# Fitting a helical minibinder to a fatty-acid binding protein

A site that mixes greasy and charged side chains poses a chemical problem: a binder must cover the hydrocarbon without crowding it, and find partners for any polar groups it hides from water. Our target, a cytosolic fatty-acid binding domain-containing protein from Laurasiatheria, presents such a mixture across its helices, loops and strands. All structures and effects on binding here are computational predictions, not measurements.

Target sequence: MPVDFTGYWKMLANENFEEYLRALDVNVALRKIANLLKPDKEIVQEGDHMIIRTLSTFRNYIMDFQVGKEFEEDLTGIDDRKCMTTVSWDGDKLECVQKGEKQGRGWTQWIEGDELHLEMRVEGVVCKQVFKKVN

Starting binder, 63 residues: DRLVRRLIRYLRLAIPEVEREGGDDAPELVRYFRNLIRDLENGLLSDEAIDRYIDAIFRVIRS

The predicted pose of the binder on its target:
């Protein structure tokens, strides 16, 4: 019985994001500005169909995928790379592998109470984000 | 216009954070942000240049 990520989530924490961006070769000026942004997440989950919207004042990012089905992810606006990405269930957690130029790129997402937890990884660098559910 | 005011706000917020952290690049980065704020306030950039500049600065907001 998979967990339901559906909801609107406001950012509470964004740890080590600047170093994560540095590992993706994002320049220092952009890292400093990006580190001040607190985008919301809006998630709609219908079975294994996921729509994850990352919402900010300037730009929005939309992931629209089926769990278990590999897709091409266009990371324009992050580090301008394309990846072959697969999201899978690992118990109550979503596990994502982003295959491309950078090694060990992926993320893990799970729920603890009314908090959404997102751990992003690339080349040994870990960024942790926490969001609070807003009903 | 509303977008420009918000960009200036974020640039102004970035300056004390860069100063607080320090580092070898801090003075140059602060100068860069201040110059950009000045140019924006004085209307020295076209709407298209501002849009391109925002795209270059905020490419990572999707994360």

Each mutant is made from, and compared with, the best design so far, called the reference. Swaps are always in the binder. The first reference is the starting design, which has no reliably modelled position on the target.

## Y32F

For the binder carrying Y32F, predicted association is disfavored relative to the reference. This helix 2 swap keeps the aromatic ring and removes its hydroxyl. Neither design docks convincingly, so contacts cannot explain the difference.

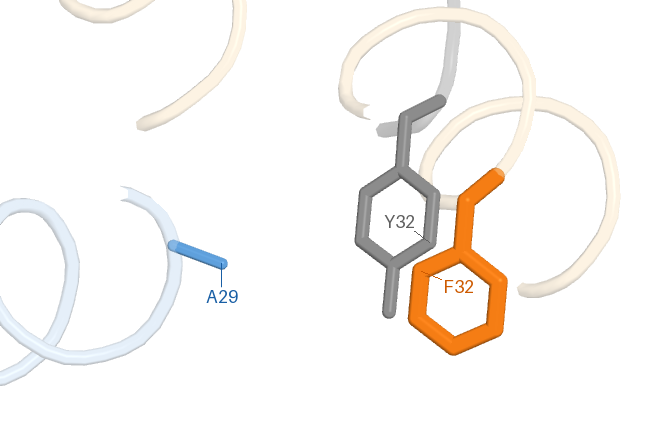
Y32F near target A29, with the old side chain in gray, the new one in orange and target residues in blue. Only one of the repeated predictions is pictured each time, with dashes for its possible hydrogen bonds; the text counts only contacts that most of the models share.

## F33K and R62S

Against the reference, F33K with R62S is predicted to give a poorer binder. A helix 2 ring becomes a charged chain, while the C-terminal loop loses a charge. Placement stays uncertain, and neither swap can be singled out.

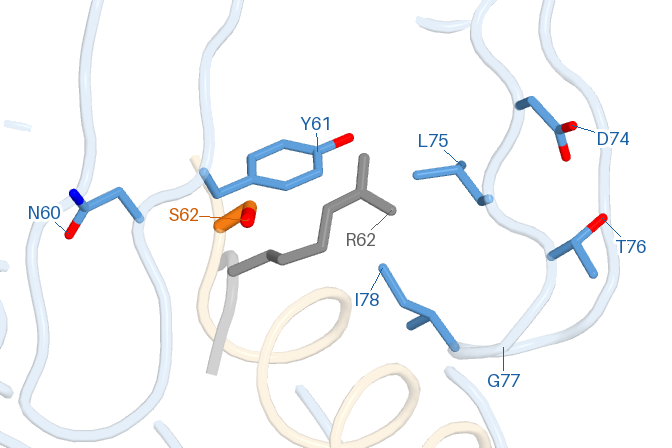
R62S with target N60, Y61 and the stretch from D74 to I78.

## L13I and A56W

The L13I and A56W mutant is expected to lose affinity. One swap moves a side-chain branch in helix 1, and the other adds a bulky ring to helix 3. With no dependable pose, the cause remains open. The starting design is still the reference.

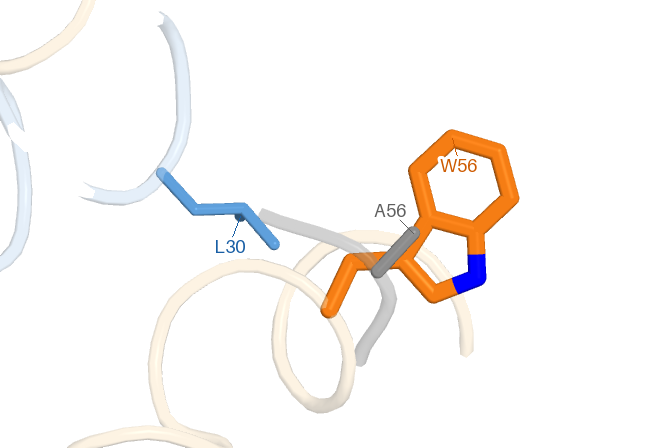
A56W with target L30.

## F58V

The F58V mutant is predicted to bind the target far better. The binder now has a well-defined position, with V58 on helix 3 resting against target R59.

Arginine has a hydrocarbon stem below its charged tip, so it can be a good neighbor for a nonpolar residue. Plausibly, compact valine fits beside it where phenylalanine obstructs the helix's approach. This mutant becomes the reference.

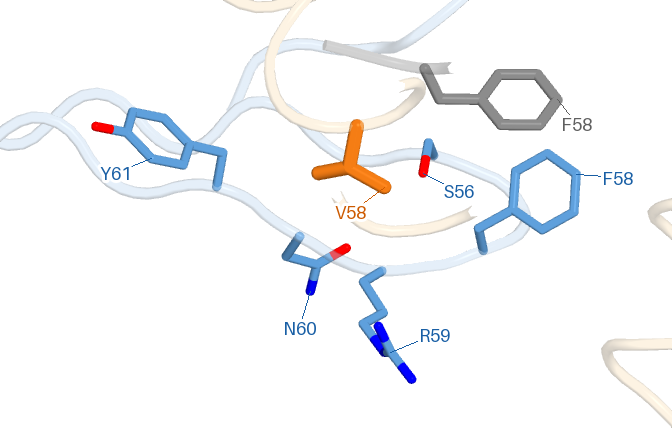
F58V with target S56, F58, R59, N60 and Y61, the old binder laid onto the new pose.

## Y32E

Introduced into this binder, Y32E is a predicted setback. The tyrosine lies against target A29, whereas glutamate finds no lasting partner. Binder L29 and F33 also lose target K32, and new contacts from binder R6 and R59 do not compensate. A carboxylate is probably a poor cover for alanine's methyl group, so Y32 stays.

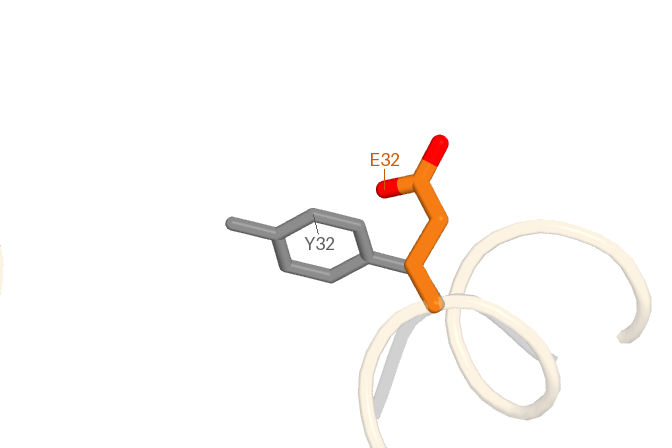
Y32E, with the old binder laid onto the new pose and no target residue near enough to draw.

## I54L and I57V

Carrying I54L and I57V, the binder forms a much weaker modelled interaction than the reference. Both helix 3 positions keep their partners: target F58 and R59 for position 54, and target I33 and F58 for position 57. Elsewhere, binder L29 loses target K32 and binder R6 gains target F58.

These changes hardly explain so large a drop. Moving one branch and removing one carbon may spoil the fit even when the neighbors stay the same. Both isoleucines are retained.

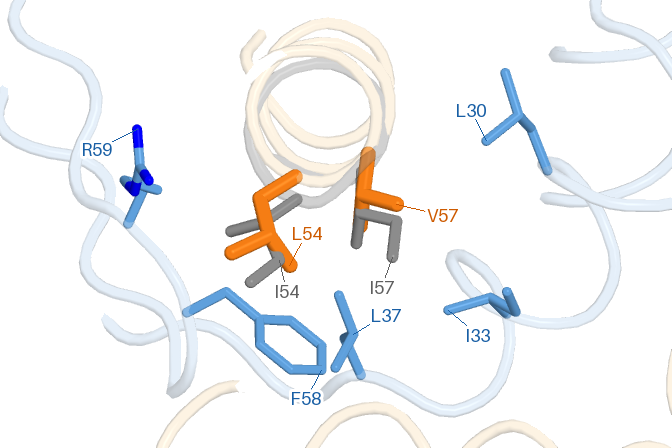
I54L and I57V with target L30, I33, L37, F58 and R59.

## R6N and S63Q

For the binder carrying R6N and S63Q, predicted association is favored over the reference. In helix 1, R6 hydrogen-bonds to the backbone of target T57. N6 keeps that bond, adds one to the threonine side chain and nestles against target T57 and F58. Binder R2 now bonds to the T57 backbone too, although binder Y53 loses target L30. At the C terminus, Q63 touches target M120 as serine does.

A short amide that both donates and accepts hydrogen bonds should suit a threonine-bearing loop, but the two swaps are not tested separately. Both enter the new reference.

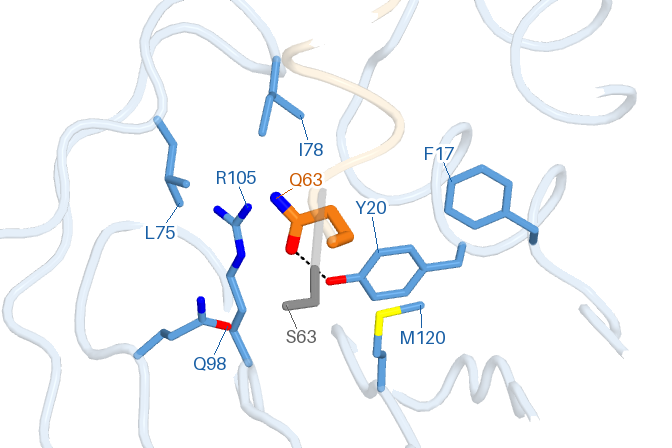
S63Q with target residues including F17, Y20, Q98, R105 and M120.

## L29I

Against the reference, L29I is predicted to yield a poorer binder. Leucine on helix 2 spans target V28, A29 and K32, while isoleucine reaches only V28. Branching nearer the backbone seems to cover this target helix less well. A salt bridge appears between binder D55 and target R59 without rescuing the mutant.

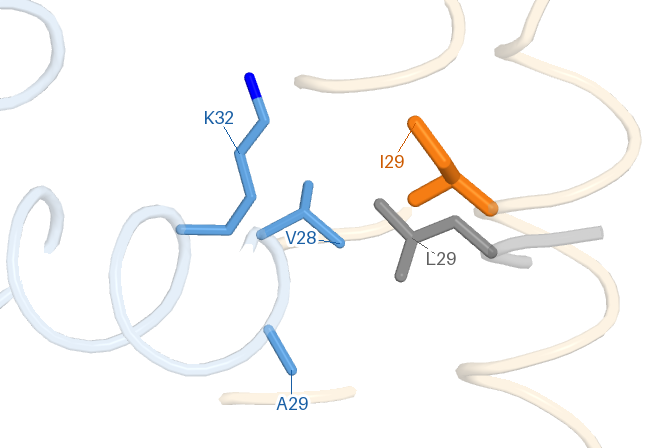
L29I with target V28, A29 and K32.

## V58L and R62V

The V58L and R62V mutant is expected to lose a great deal of affinity. In the reference, V58 meets target R59, while R62 lies along target Y61 and L75 and hydrogen-bonds to the backbone of target D74. The mutant can no longer be placed reliably.

Leucine may crowd position 58, as suspected for phenylalanine, and valine at 62 lacks arginine's reach and side-chain donors. Either or both could be responsible.

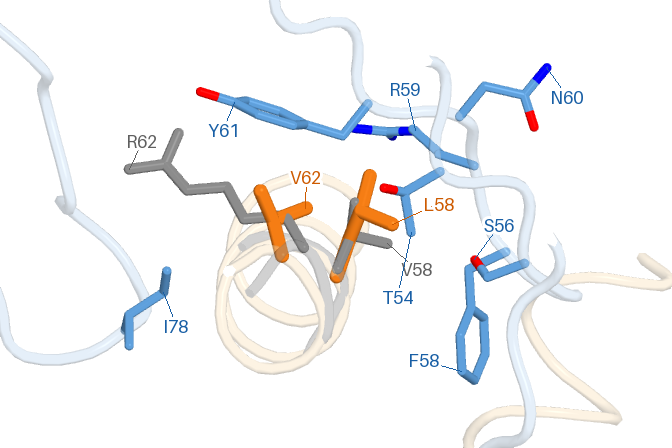
V58L and R62V with target residues including F58, R59, Y61 and I78.

## Y53N and A56R

Together, Y53N and A56R are a major predicted setback. In the reference's helix 3, Y53 has no stable partner and A56 sits against target L30. After the swaps, no trustworthy pose remains. A long, charged arginine facing leucine is a plausible mismatch, though losing the ring at 53 may also matter.

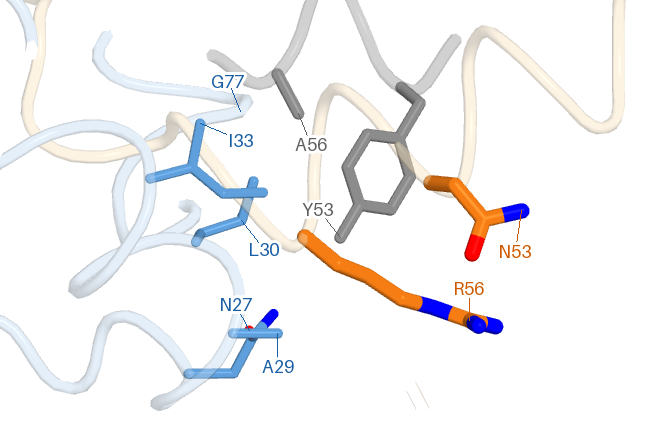
Y53N and A56R with target N27, A29, L30, I33 and G77, the mutant laid onto the earlier design's pose.

## Y10I and L29F

Carrying Y10I and L29F, the binder forms a weaker computed interaction than the reference. Position 10 in helix 1 keeps target L36 and L37 but trades target F58 for I33. Position 29 keeps target V28 and A29 but trades target K32 for N27.

Binder E17, D55 and V60 gain contacts, while binder L11, Y32 and F33 lose some. The original shapes appear to fit better, though the swaps cannot be judged apart.

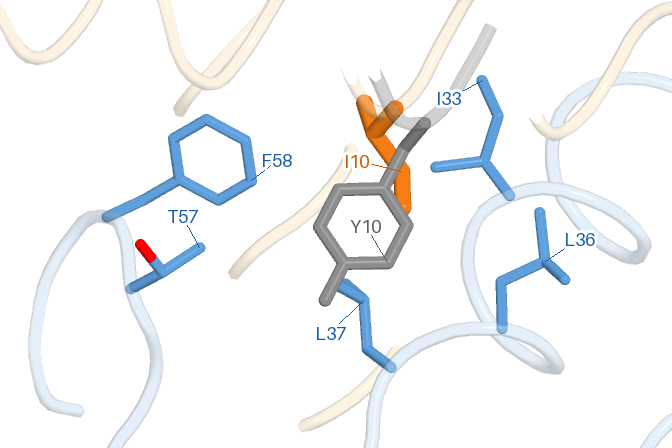
Y10I with target I33, L36, L37, T57 and F58.

## F33I and Q63Y

For the binder carrying F33I and Q63Y, predicted association is strongly disfavored. Binder F33 covers target A29, K32 and I33, whereas isoleucine only grazes A29. Binder L11 and L29 also lose contacts with that helix.

Meanwhile, Y63 touches target M63, W107 and M120 and hydrogen-bonds to target E73, Q98 and Q129. Added contacts evidently need not mean a better design. Lost aromatic cover at 33 may outweigh them, or tyrosine may carry its own cost.

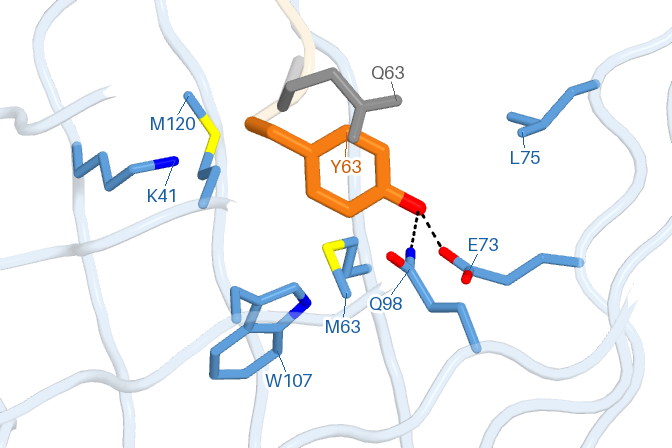
Q63Y with target residues including M63, E73, Q98, W107 and M120.

## V60L

Against the reference, V60L is predicted to make a far poorer binder. Valine on helix 3 meets target L21, V26 and A34, and leucine exchanges L21 for target L30. On helix 2, binder L29 and F33 lose target K32, and binder Y32 loses target A29. The larger residue may act as a wedge, loosening the neighboring helix's hold.

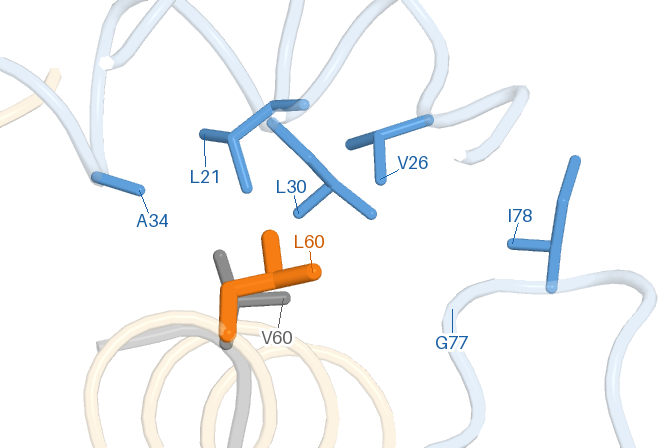
V60L with target L21, V26, L30, A34, G77 and I78.

## R2H

The R2H mutant is expected to keep about the affinity of the reference. Histidine at the start of helix 1 gives up arginine's hydrogen bond to the target T57 backbone, and binder L29 loses target K32. Both contacts appear dispensable here. The reference retains R2.

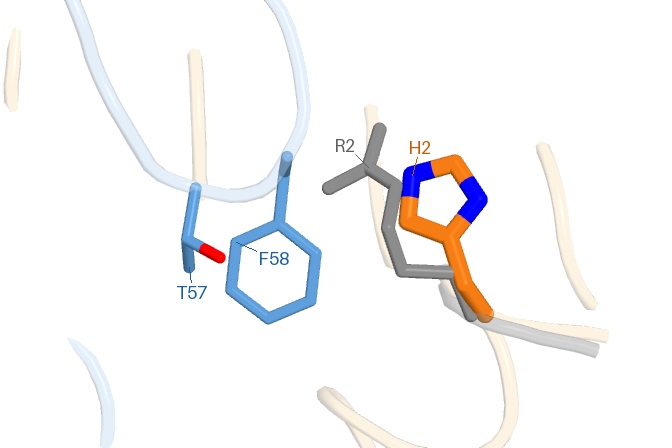
R2H with target T57 and F58.

## R9P

The R9P mutant is modelled to bind the target worse. R9 only brushes target T57, and proline makes no persistent contact. However, binder R2 loses its bond to the T57 backbone, and binder N6 its bond to that side chain. Proline lacks the backbone NH needed within a helix, so it probably distorts helix 1 and displaces these neighbors.

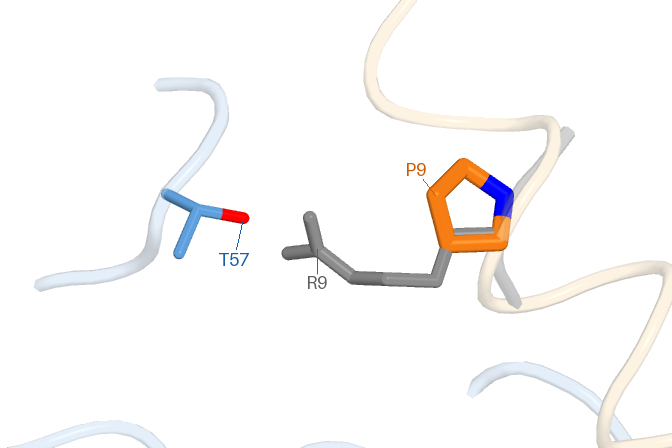
R9P with target T57.

## V60A

Introduced into this binder, V60A is a predicted improvement. Valine's packing against target L21, V26 and A34 gives way to light contact with target F17, L21 and A34. The gains come nearby: binder Y53 reaches target L30, binder I61 meets target T54, and binder Q63 hydrogen-bonds to target K41.

Alanine thus outranks valine, which outranks leucine. This order suggests that less bulk lets helix 3 seat more comfortably. V60A joins the reference.

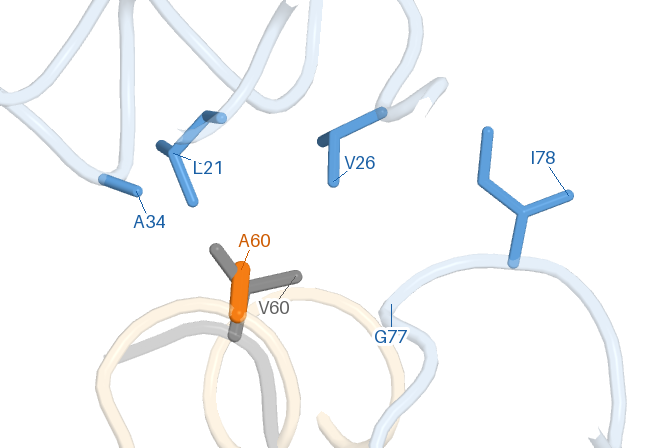
V60A with target L21, V26, A34, G77 and I78.

## Y10R and R62M

Carrying Y10R and R62M, the binder forms a far weaker predicted interaction. In the reference, Y10 covers target L36, L37, T57 and F58, while R62 lies against target Y61 and L75 and bonds to the L75 backbone. The mutant's placement is uncertain.

Arginine at 10 would bring charge to a largely nonpolar patch, and methionine at 62 cannot donate a side-chain hydrogen bond. Either could contribute.

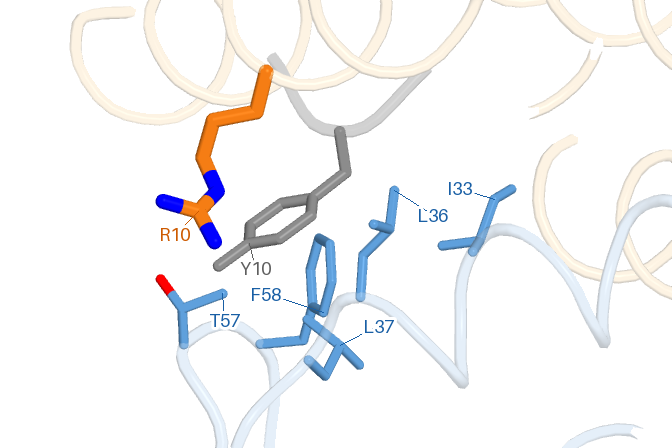
Y10R with target I33, L36, L37, T57 and F58, the mutant laid onto the earlier design's pose.

## Y53I

For the binder carrying Y53I, predicted association is on par with the reference. Tyrosine contacts target L30 and I33, while isoleucine only skims L30. Binder F33 picks up target I33, perhaps compensating. The ring at 53 seems optional, but with no gain, Y53 stays.

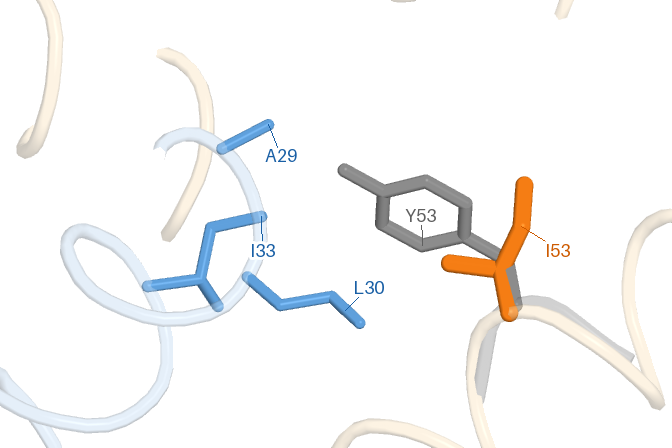
Y53I with target A29, L30 and I33.

## A14M

Against the reference, A14M is predicted to produce a much poorer binder. Alanine in helix 1 lightly touches target L36. Methionine reaches target K32, I33 and L36, but binder V18 and F33 both lose K32, even as F33 gains target I33. As at position 60, extra bulk probably makes its own contacts at its neighbors' expense.

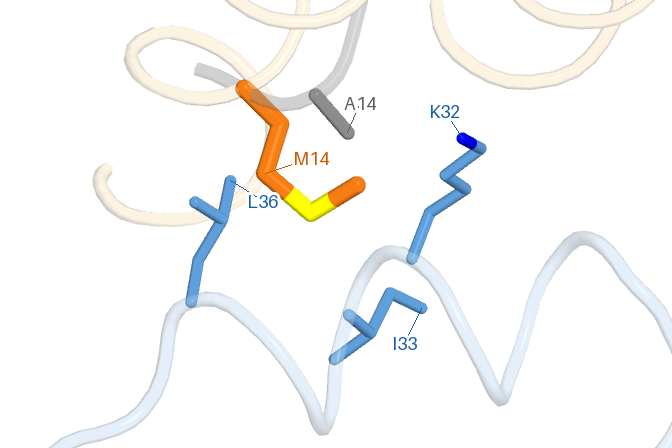
A14M with target K32, I33 and L36.

## The design with R6N, F58V, V60A and S63Q

The best design overall carries these four swaps. It has a confidently modelled interface and is predicted to bind far better than the start.

Final sequence: DRLVRNLIRYLRLAIPEVEREGGDDAPELVRYFRNLIRDLENGLLSDEAIDRYIDAIVRAIRQ

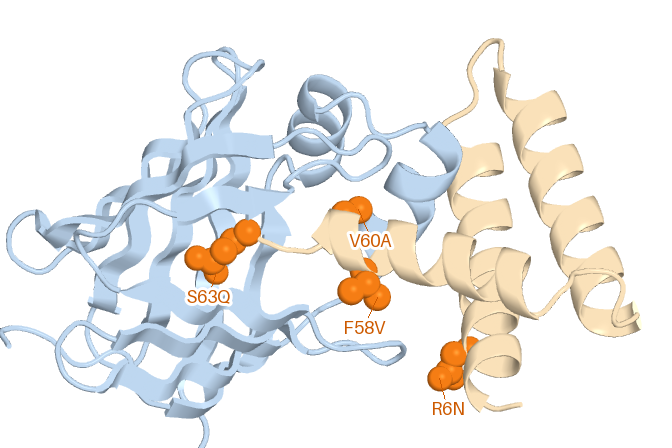
The whole final complex, with the target pale blue, the binder pale orange and side chains that differ from the start as orange spheres.

## What this target wants from a binder

The predictions favor a closely fitted nonpolar face. Binder L29, Y32 and F33 cover the target helix around V28, A29 and K32, with leucine preferred at 29 and aromatic rings retained at 32 and 33. The ring of binder Y10 spans target L36, L37 and F58, and binder L3, L7, I54 and I57 also surround that phenylalanine.

They favor small side chains where space appears tight: alanine at binder positions 14 and 60, valine at 58 and, less certainly, alanine at 56.

Polar residues in the favored design have specific partners. Binder N6 bonds to target T57, binder R62 to the target L75 backbone, and binder Q63 to target K41 and Q109. These preferences, like those at binder positions 10, 33, 54, 56 and 57, rest on paired swaps. Salt bridges, untested by any swap, join binder E21, D51 and R59 to target K32, R59 and D74, respectively.

Binder positions 2 and 53 tolerate histidine and isoleucine, respectively. The predictions argue against bulk at the tight positions, charge on the nonpolar face and proline within helix 1. Even a swap between leucine and isoleucine deserves care, because on this surface shape seems to matter alongside hydrophobicity.